# Reshaping a nanobody against THEM4, mutation by mutation

The target is acyl-coenzyme A thioesterase THEM4.

Target sequence: MEREVVRYRGCFVCGQDNVIGLNLDFHSDGEVARAKWLPDRRHEGYKGIVHGGLLAAVLDEVMIKAALAKDIRCVTASMEVKYKAPAEVGDELLFEGRMTEQKGRIILTVGSARNSKGVVVAQATGKYMTVPEDLDKRLAASLE

Starting nanobody, numbered like the target from the first residue shown: EVQLVESGGGLVQAGGSLRLSCVASGITSGLYLAAWYRQPPGNERDWVATIGLSTTNYADSVKGRFTVSRDNAKNTLYLQMNSLEPEDTATYYCWDELREIWGQGTLVTVSS

The predicted pose of the binder on its target:
Amino acid sequence: MEREVVRYRGCFVCGQDNVIGLNLDFHSDGEVARAKWLPDRRHEGYKGIVHGGLLAAVLDEVMIKAALAKDIRCVTASMEVKYKAPAEVGDELLFEGRMTEQKGRIILTVGSARNSKGVVVAQATGKYMTVPEDLDKRLAASLE
Amino acid sequence: EVQLVESGGGLVQAGGSLRLSCVASGITSGLYLAAWYRQPPGNERDWVATIGLSTTNYADSVKGRFTVSRDNAKNTLYLQMNSLEPEDTATYYCWDELREIWGQGTLVTVSS
């Protein structure tokens, strides 16, 4: 059963109020978070090719959404992205992420981006840190 | 150190079935992004099937006959091969896409 993962209103990736953002919808079945993104010319790096930094931003988001879908708020500590193939502007991308391990405050994740042909264009591993209660309350303000 | 070990290959008559296994050791997070490839004698290594976080994909030549699956509790990737044809003869390799590690391969020979 897939459910929409909450948005942070001003977020560049998922926020509906960010006029320069991607406004992507994230869904989860409780284990895997996912989003679809159809890049356009505003998202290019080299002509016709999606900027690698934007791929990284969406990978970061889908991996943290996997934690958020389990009611875990955390912040990015580090992320490694491997770019496997060019992602074409105008070709729909499927992003997926999941938690692979939780060791105390440390959350490990994996993510991938695939094009419409099923080819992996990028993949990532992530390390996230759960936050103390006072920071957690501050981060929850982002829902407004 | 991560190692991938394939097993389950062998000699089978056309129309038969085999199940290949790929066991990963030295990992804690499972085989979440992985694939099967095969190398026919004298040829390049060809993609067979991919298993991602929630999706599976197959080469056209094996669709409907082969099924990839995984058991995260056992860190094991499977390839169920049905309705085998002589053209399926190859050494089959497990690929951990996330860690970019190949297994050592298991030979499948399909006799006519």

The structures here are computed models, and the labels for better or poorer binding come from scoring those models, not from laboratory measurements.

## 1. L98Y

Position 98 lies in CDR3 of the nanobody. In the starting design, the first template, L98 packs against V110 and T125 of the target. What happens if this greasy side chain becomes a larger aromatic one that also carries a hydroxyl?

Prediction: L98Y is a poorer predicted binder than the template, so L98 stays. The model does not place Y98 with confidence, leaving no new contacts to read. One plausible reason is that the bulkier, partly polar ring does not settle where leucine sat against V110, at least with the rest of the loop unchanged.

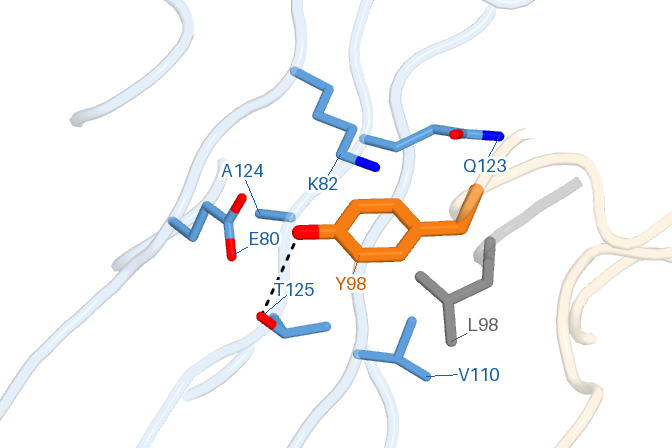
L98Y, with the old side chain in gray, the new one in orange and target residues E80, K82, V110, Q123, A124 and T125 in blue. Dashes in these pictures mark polar contacts in a single prediction; some don't hold up in repeat predictions, and the text doesn't count them.

## 2. G52T/L98Y

This design pairs the tyrosine with a mutation in CDR2. G52 makes only slight contact with the target's R114, while L98 still rests on V110 and T125. Does a small polar side chain at position 52 change the picture for Y98?

Prediction: the double mutant comes out behind the template, which is kept. Neither new side chain has a trustworthy position in the model. The tyrosine may again fit poorly in place of leucine, and adding T52 is not enough to offset that. How much T52 itself matters cannot be told from this pair.

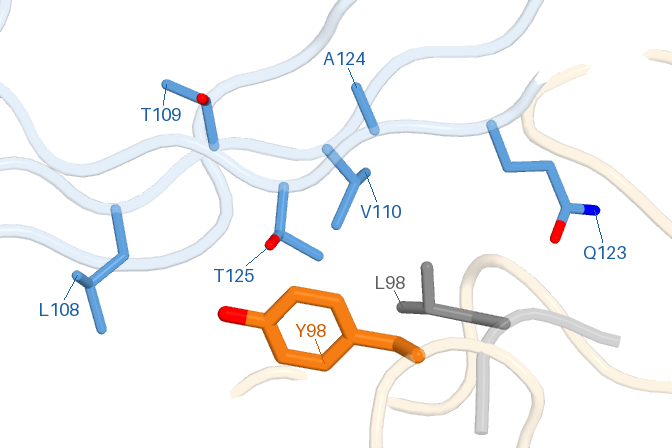
L98Y in the G52T/L98Y design, shown with target residues L108, T109, V110, Q123, A124 and T125.

## 3. T55V/L98I

Here CDR2 residue T55, which lightly touches the target's E96 and R114, becomes valine. In CDR3, L98 becomes isoleucine, which is just as greasy but branches closer to the backbone. Is greasiness all that position 98 needs?

Prediction: this is a poorer predicted binder, and the template remains as it was. The contacts of V55 and I98 are unresolved in the model. Isoleucine's different shape may suit the spot against V110 and T125 less well, but valine also removes a hydroxyl at position 55, and the two effects are not separated.

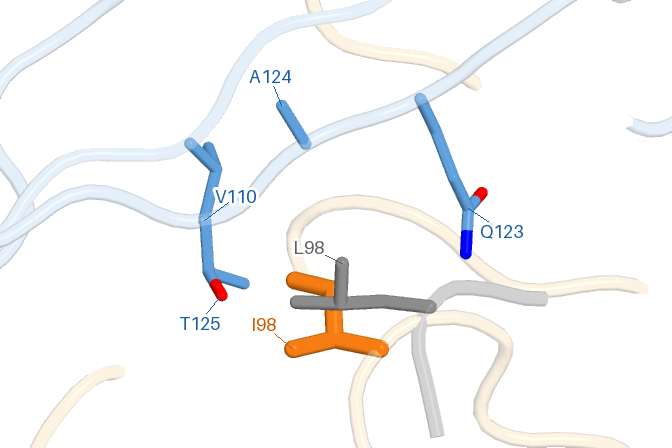
L98I in the T55V/L98I design, shown with target residues V110, Q123, A124 and T125.

## 4. L98Y/R99N

The tyrosine returns, now beside a change at its CDR3 neighbor. R99 has no steady contact with the target, and L98 packs on V110 and T125 as before. Does it matter to Y98 what sits next door?

Prediction: the pair comes out ahead, and L98Y/R99N becomes the new template. The side chain of Y98 now hydrogen-bonds to E80, both to its side chain and to its backbone, and packs along E80, K82, Q123, A124 and T125. The backbone of Y98 bonds to K82 and K84, and N99 bonds to K82. Elsewhere, the backbone of E97 switches its hydrogen bond from Q123 to K84.

L98Y alone was predicted to be worse, so the gain depends on R99N being there too. A likely reason is charge: asparagine removes a positive side chain from a loop that lies near two target lysines. R99N alone is untested.

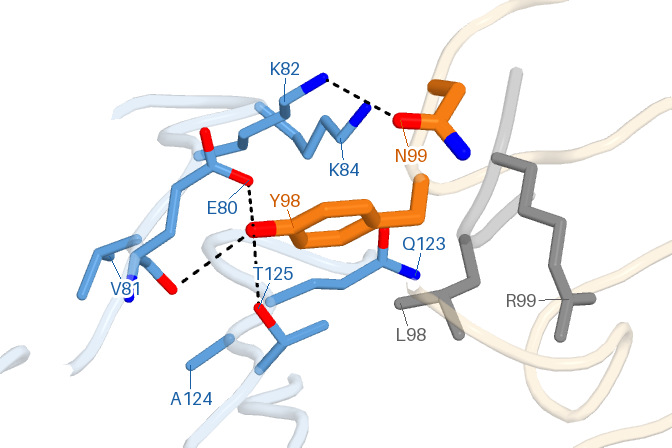
L98Y and R99N, shown with target residues E80, V81, K82, K84, Q123, A124 and T125.

## 5. L53E

L53, in CDR2, packs on E96, G97, V110 and G111 of the target, and its backbone hydrogen-bonds to R98. Could a negatively charged side chain work in this place?

Prediction: L53E is a far poorer predicted binder, and L53 is retained. E53 has no reliable pose. The probable problem is that glutamate swaps a greasy contact with V110 for a negative charge close to the target's own negative E96.

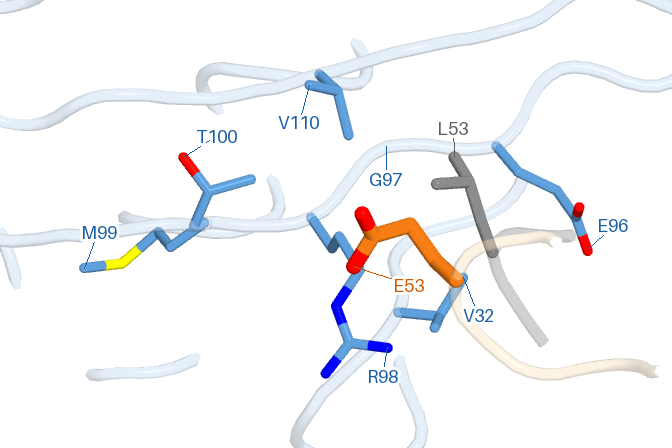
L53E laid onto the earlier design's pose, shown with target residues V32, E96, G97, R98, M99, T100 and V110.

## 6. L33S/E97W

Two loops change together. In CDR1, L33 packs on the target's Q123. In CDR3, E97 also packs on Q123 and hydrogen-bonds to it, while its backbone bonds to K84. Can a small polar residue and a large aromatic one take over these roles?

Prediction: the design falls far behind, and the template does not change. The model is unsure of both S33 and W97. Serine gives up most of leucine's greasy surface, and tryptophan cannot replace glutamate's charge or its acceptor groups. Either loss could contribute, and this pair does not say which dominates.

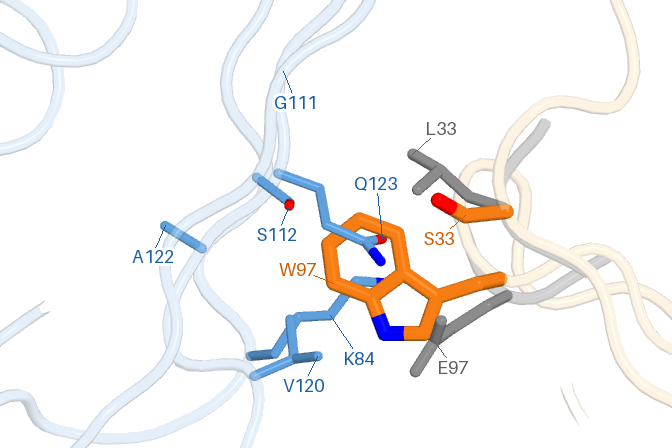
L33S and E97W laid onto the earlier design's pose, shown with target residues K84, G111, S112, V120, A122 and Q123.

## 7. S29T/G52T

S29, in CDR1, only grazes the target's V110, and G52, in CDR2, has no steady contact. Do two small additions at the edge of the interface make any difference?

Prediction: this is a better predicted binder, and both mutations are carried forward. T29 now packs on V110, whereas T52 makes only light contact with R114. Threonine has one more methyl group than serine, which may give V110 a little more greasy surface to meet. The contact change is clearer at position 29, but the mutations came together, so the credit stays shared.

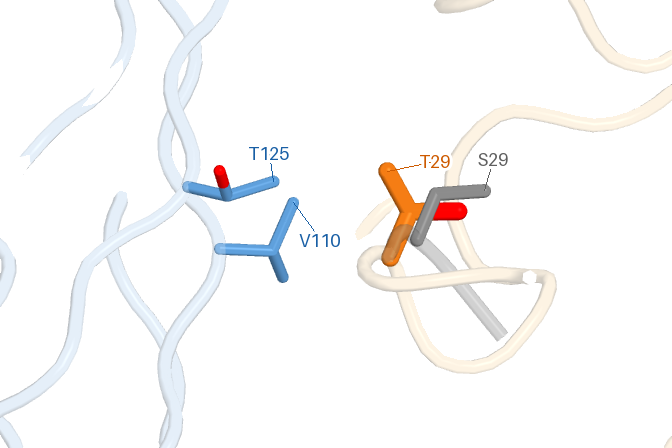
S29T in the S29T/G52T design, shown with target residues V110 and T125.

## 8. E100D

E100, in CDR3, forms a salt bridge with the target's K84. Aspartate keeps the negative charge on a side chain one carbon shorter. Is the charge enough, or does reach matter?

Prediction: the two designs are about level, and the template keeps E100. D100 has no steady contact with the target, probably because it is too short to hold K84. Since the predicted ranking hardly moves, this salt bridge appears to add little to it.

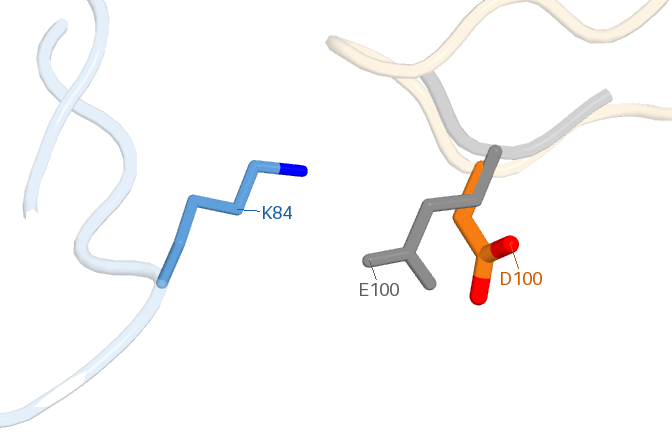
E100D, shown with target residue K84.

## 9. G30L/Y98P

G30, in CDR1, lightly touches the target's T100. Y98 bonds to E80, packs across E80, K82, Q123, A124 and T125, and makes a backbone hydrogen bond to K84. How does the interface respond to leucine at one site and proline at the other?

Prediction: the double mutant is a far poorer predicted binder, so G30 and Y98 remain. Neither replacement is placed confidently. Proline has no aromatic ring, no hydroxyl and no backbone N–H to donate, so losing tyrosine's contacts is a reasonable suspect. The effect of L30 cannot be separated out.

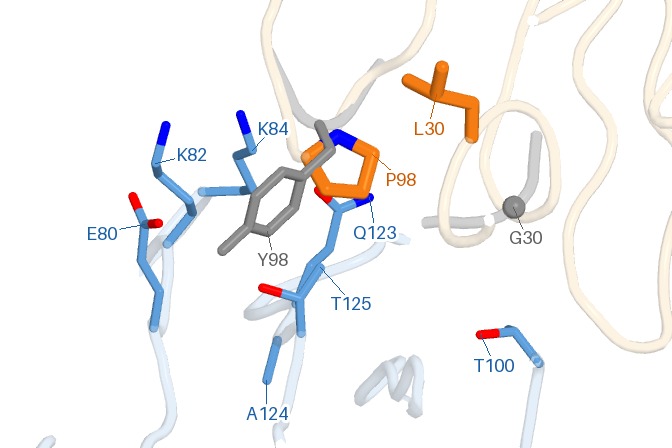
G30L and Y98P, shown with target residues E80, K82, K84, T100, Q123, A124 and T125.

## 10. E97N/Y98D

Two neighbors in CDR3 change at once. E97 hydrogen-bonds to the target's Q123 and, through its backbone, to K84. Y98 has the same broad set of contacts around E80 as before. Would a neutral residue followed by an acidic one serve as well?

Prediction: the design ranks far behind, and the template stands. The modelled positions of N97 and D98 are too uncertain to interpret. Aspartate lacks the aromatic surface and would bring a negative charge toward E80, which is also negative. N97 may add to the damage, but its share is unknown.

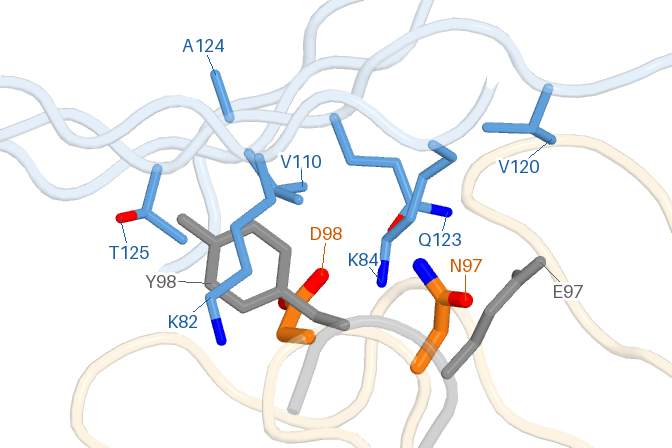
E97N and Y98D laid onto the earlier design's pose, shown with target residues K82, K84, V110, V120, Q123, A124 and T125.

## 11. A34M

A34 is a CDR1 residue with no steady contact with the target. Can a longer, greasy side chain matter at a position that does not touch the other protein?

Prediction: A34M comes out ahead and becomes the new template. M34 has no steady target contact either, and T28 even loses its packing on T125, so the contacts do not explain the gain. Methionine may help through greasy packing within the nanobody, but that is only a guess.

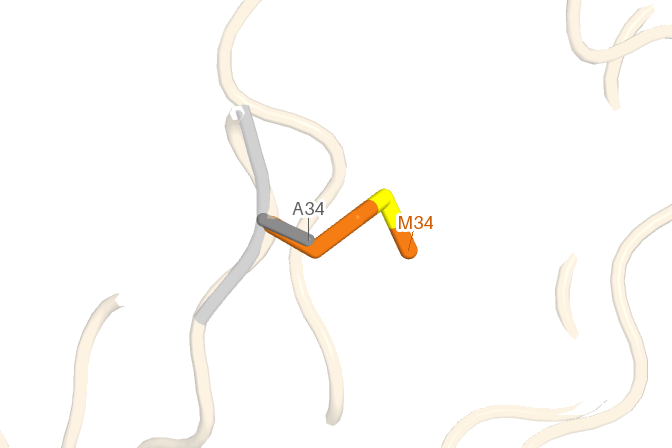
A34M, with no target residue close enough to be drawn.

## 12. T29F/Y98A

T29 packs on the target's V110, and Y98 keeps its contacts with E80 and the residues around it. What if the aromatic ring is removed at position 98 and another is introduced at position 29?

Prediction: this is a far poorer predicted binder, and neither mutation is adopted. F29 and A98 lack dependable poses. Alanine is too small to cover tyrosine's surface and has no side-chain hydrogen bond to offer E80, which probably costs a good deal. F29 may also be too bulky, but the pair leaves that open.

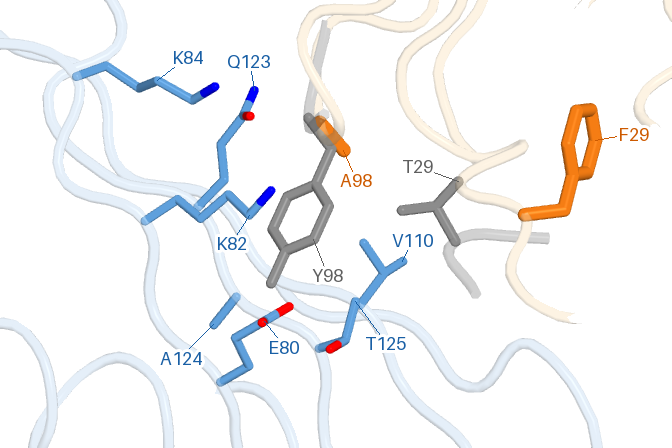
T29F and Y98A laid onto the earlier design's pose, shown with target residues E80, K82, K84, V110, Q123, A124 and T125.

## 13. Y32F/L33R

Both mutations are in CDR1. Y32 hydrogen-bonds to the target's R98 and packs on R98, T100 and V110, while L33 packs on V110 and Q123. Phenylalanine keeps the ring but drops the hydroxyl, and arginine replaces grease with a long positive chain. Does the loop tolerate both?

Prediction: the design falls far behind, leaving Y32 and L33 in place. The model settles on no clear pose for either new residue. The likelier burden is arginine's charge where a greasy side chain met V110, though losing the tyrosine hydroxyl could also hurt.

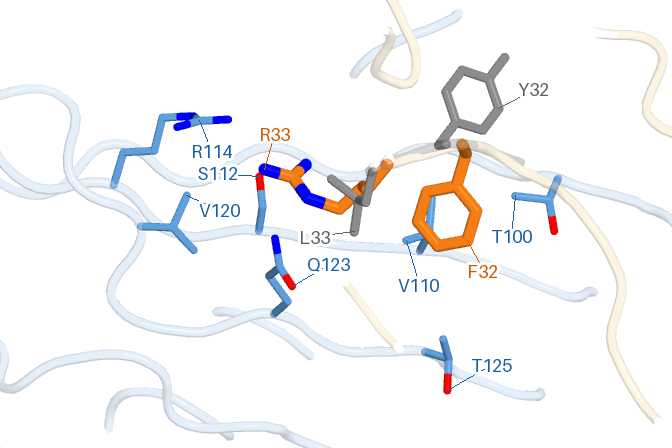
Y32F and L33R laid onto the earlier design's pose, shown with target residues T100, V110, S112, R114, V120, Q123 and T125.

## 14. Y32R/L33G

The same two CDR1 residues change again, with the same starting contacts. This time the ring gives way to a positive charge, and leucine is cut back to glycine. Can the neighboring loops make up for it?

Prediction: they do not, and this is a far poorer predicted binder than the unchanged template. Neither site can be read confidently in the model. R32 would bring a positive charge toward the target's R98, and G33 has no side chain to pack on V110, so both changes plausibly hurt.

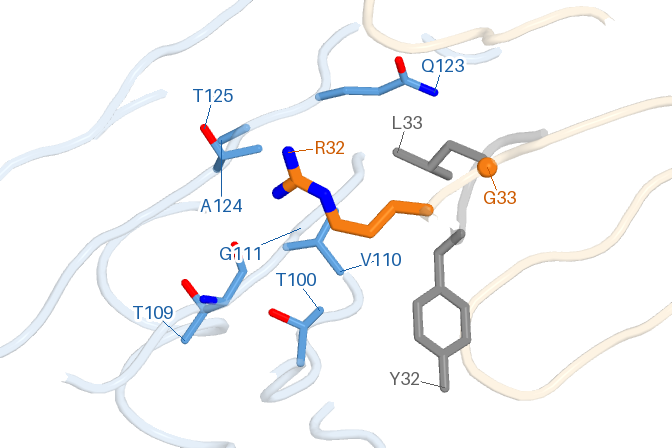
Y32R and L33G laid onto the earlier design's pose, shown with target residues T100, T109, V110, G111, Q123, A124 and T125.

## 15. G30P/Y98D

Aspartate is tried again at position 98, this time with proline in CDR1 at G30, which lightly touches the target's T100. Does D98 fare differently with a different partner?

Prediction: it again comes out far behind, and the template is kept. P30 and D98 are both poorly defined in the model. As before, a negative charge near E80 and the loss of the aromatic surface offer a likely reason, although stiff proline could disturb CDR1 as well.

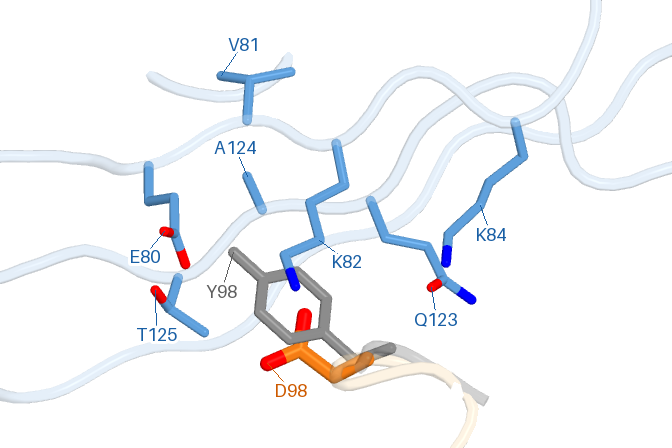
Y98D in the G30P/Y98D design, laid onto the earlier design's pose and shown with target residues E80, V81, K82, K84, Q123, A124 and T125.

## The best design

The best design carries S29T, A34M, G52T, L98Y and R99N. It is a far better predicted binder than the starting nanobody, and its modelled interface is confident.

Best nanobody sequence: EVQLVESGGGLVQAGGSLRLSCVASGITTGLYLMAWYRQPPGNERDWVATITLSTTNYADSVKGRFTVSRDNAKNTLYLQMNSLEPEDTATYYCWDEYNEIWGQGTLVTVSS

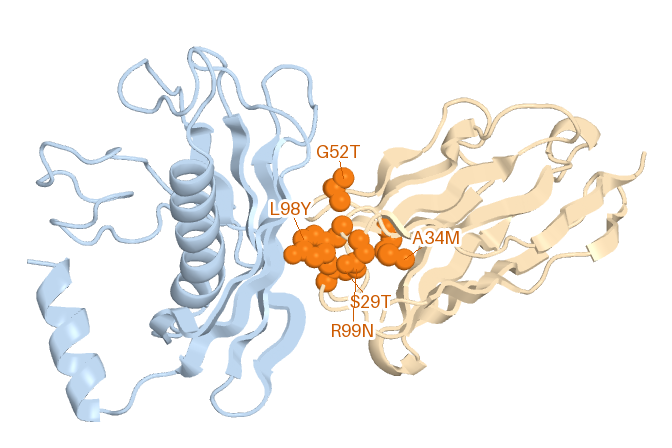
The whole final complex, with the target in pale blue, the binder in pale orange and the side chains that differ from the start as orange spheres.

## What this target wants from a binder

The predictions favor a CDR3 that places an aromatic, hydrogen-bonding side chain at binder position 98, reaching the target's E80 and lying along K82, Q123, A124 and T125. Tyrosine does this only with asparagine at position 99. Without R99N it is predicted to be worse, so the two are best treated as a unit. Proline, aspartate and alanine at 98 all rank far behind, though always alongside a second mutation.

Next to it, E97 looks worth keeping for its bonds to Q123 and K84, with the caution that it was only changed in pairs. E100 can reach K84, but shortening it makes little predicted difference.

Around the target's V110, the predictions favor greasy contact. L53 is the clearest case, since glutamate there is strongly disfavored on its own. L33 and Y32 appear to matter too, one for greasy packing and the other for its ring and its bond to R98, but their separate shares are unresolved. Threonine at 29 adds a modest contact with V110, and its gain is shared with G52T.

The things to avoid are negative charge near E80 and E96, and probably positive charge near R98 or against V110. A34M is a reminder that a predicted gain can come from a residue that never touches the target.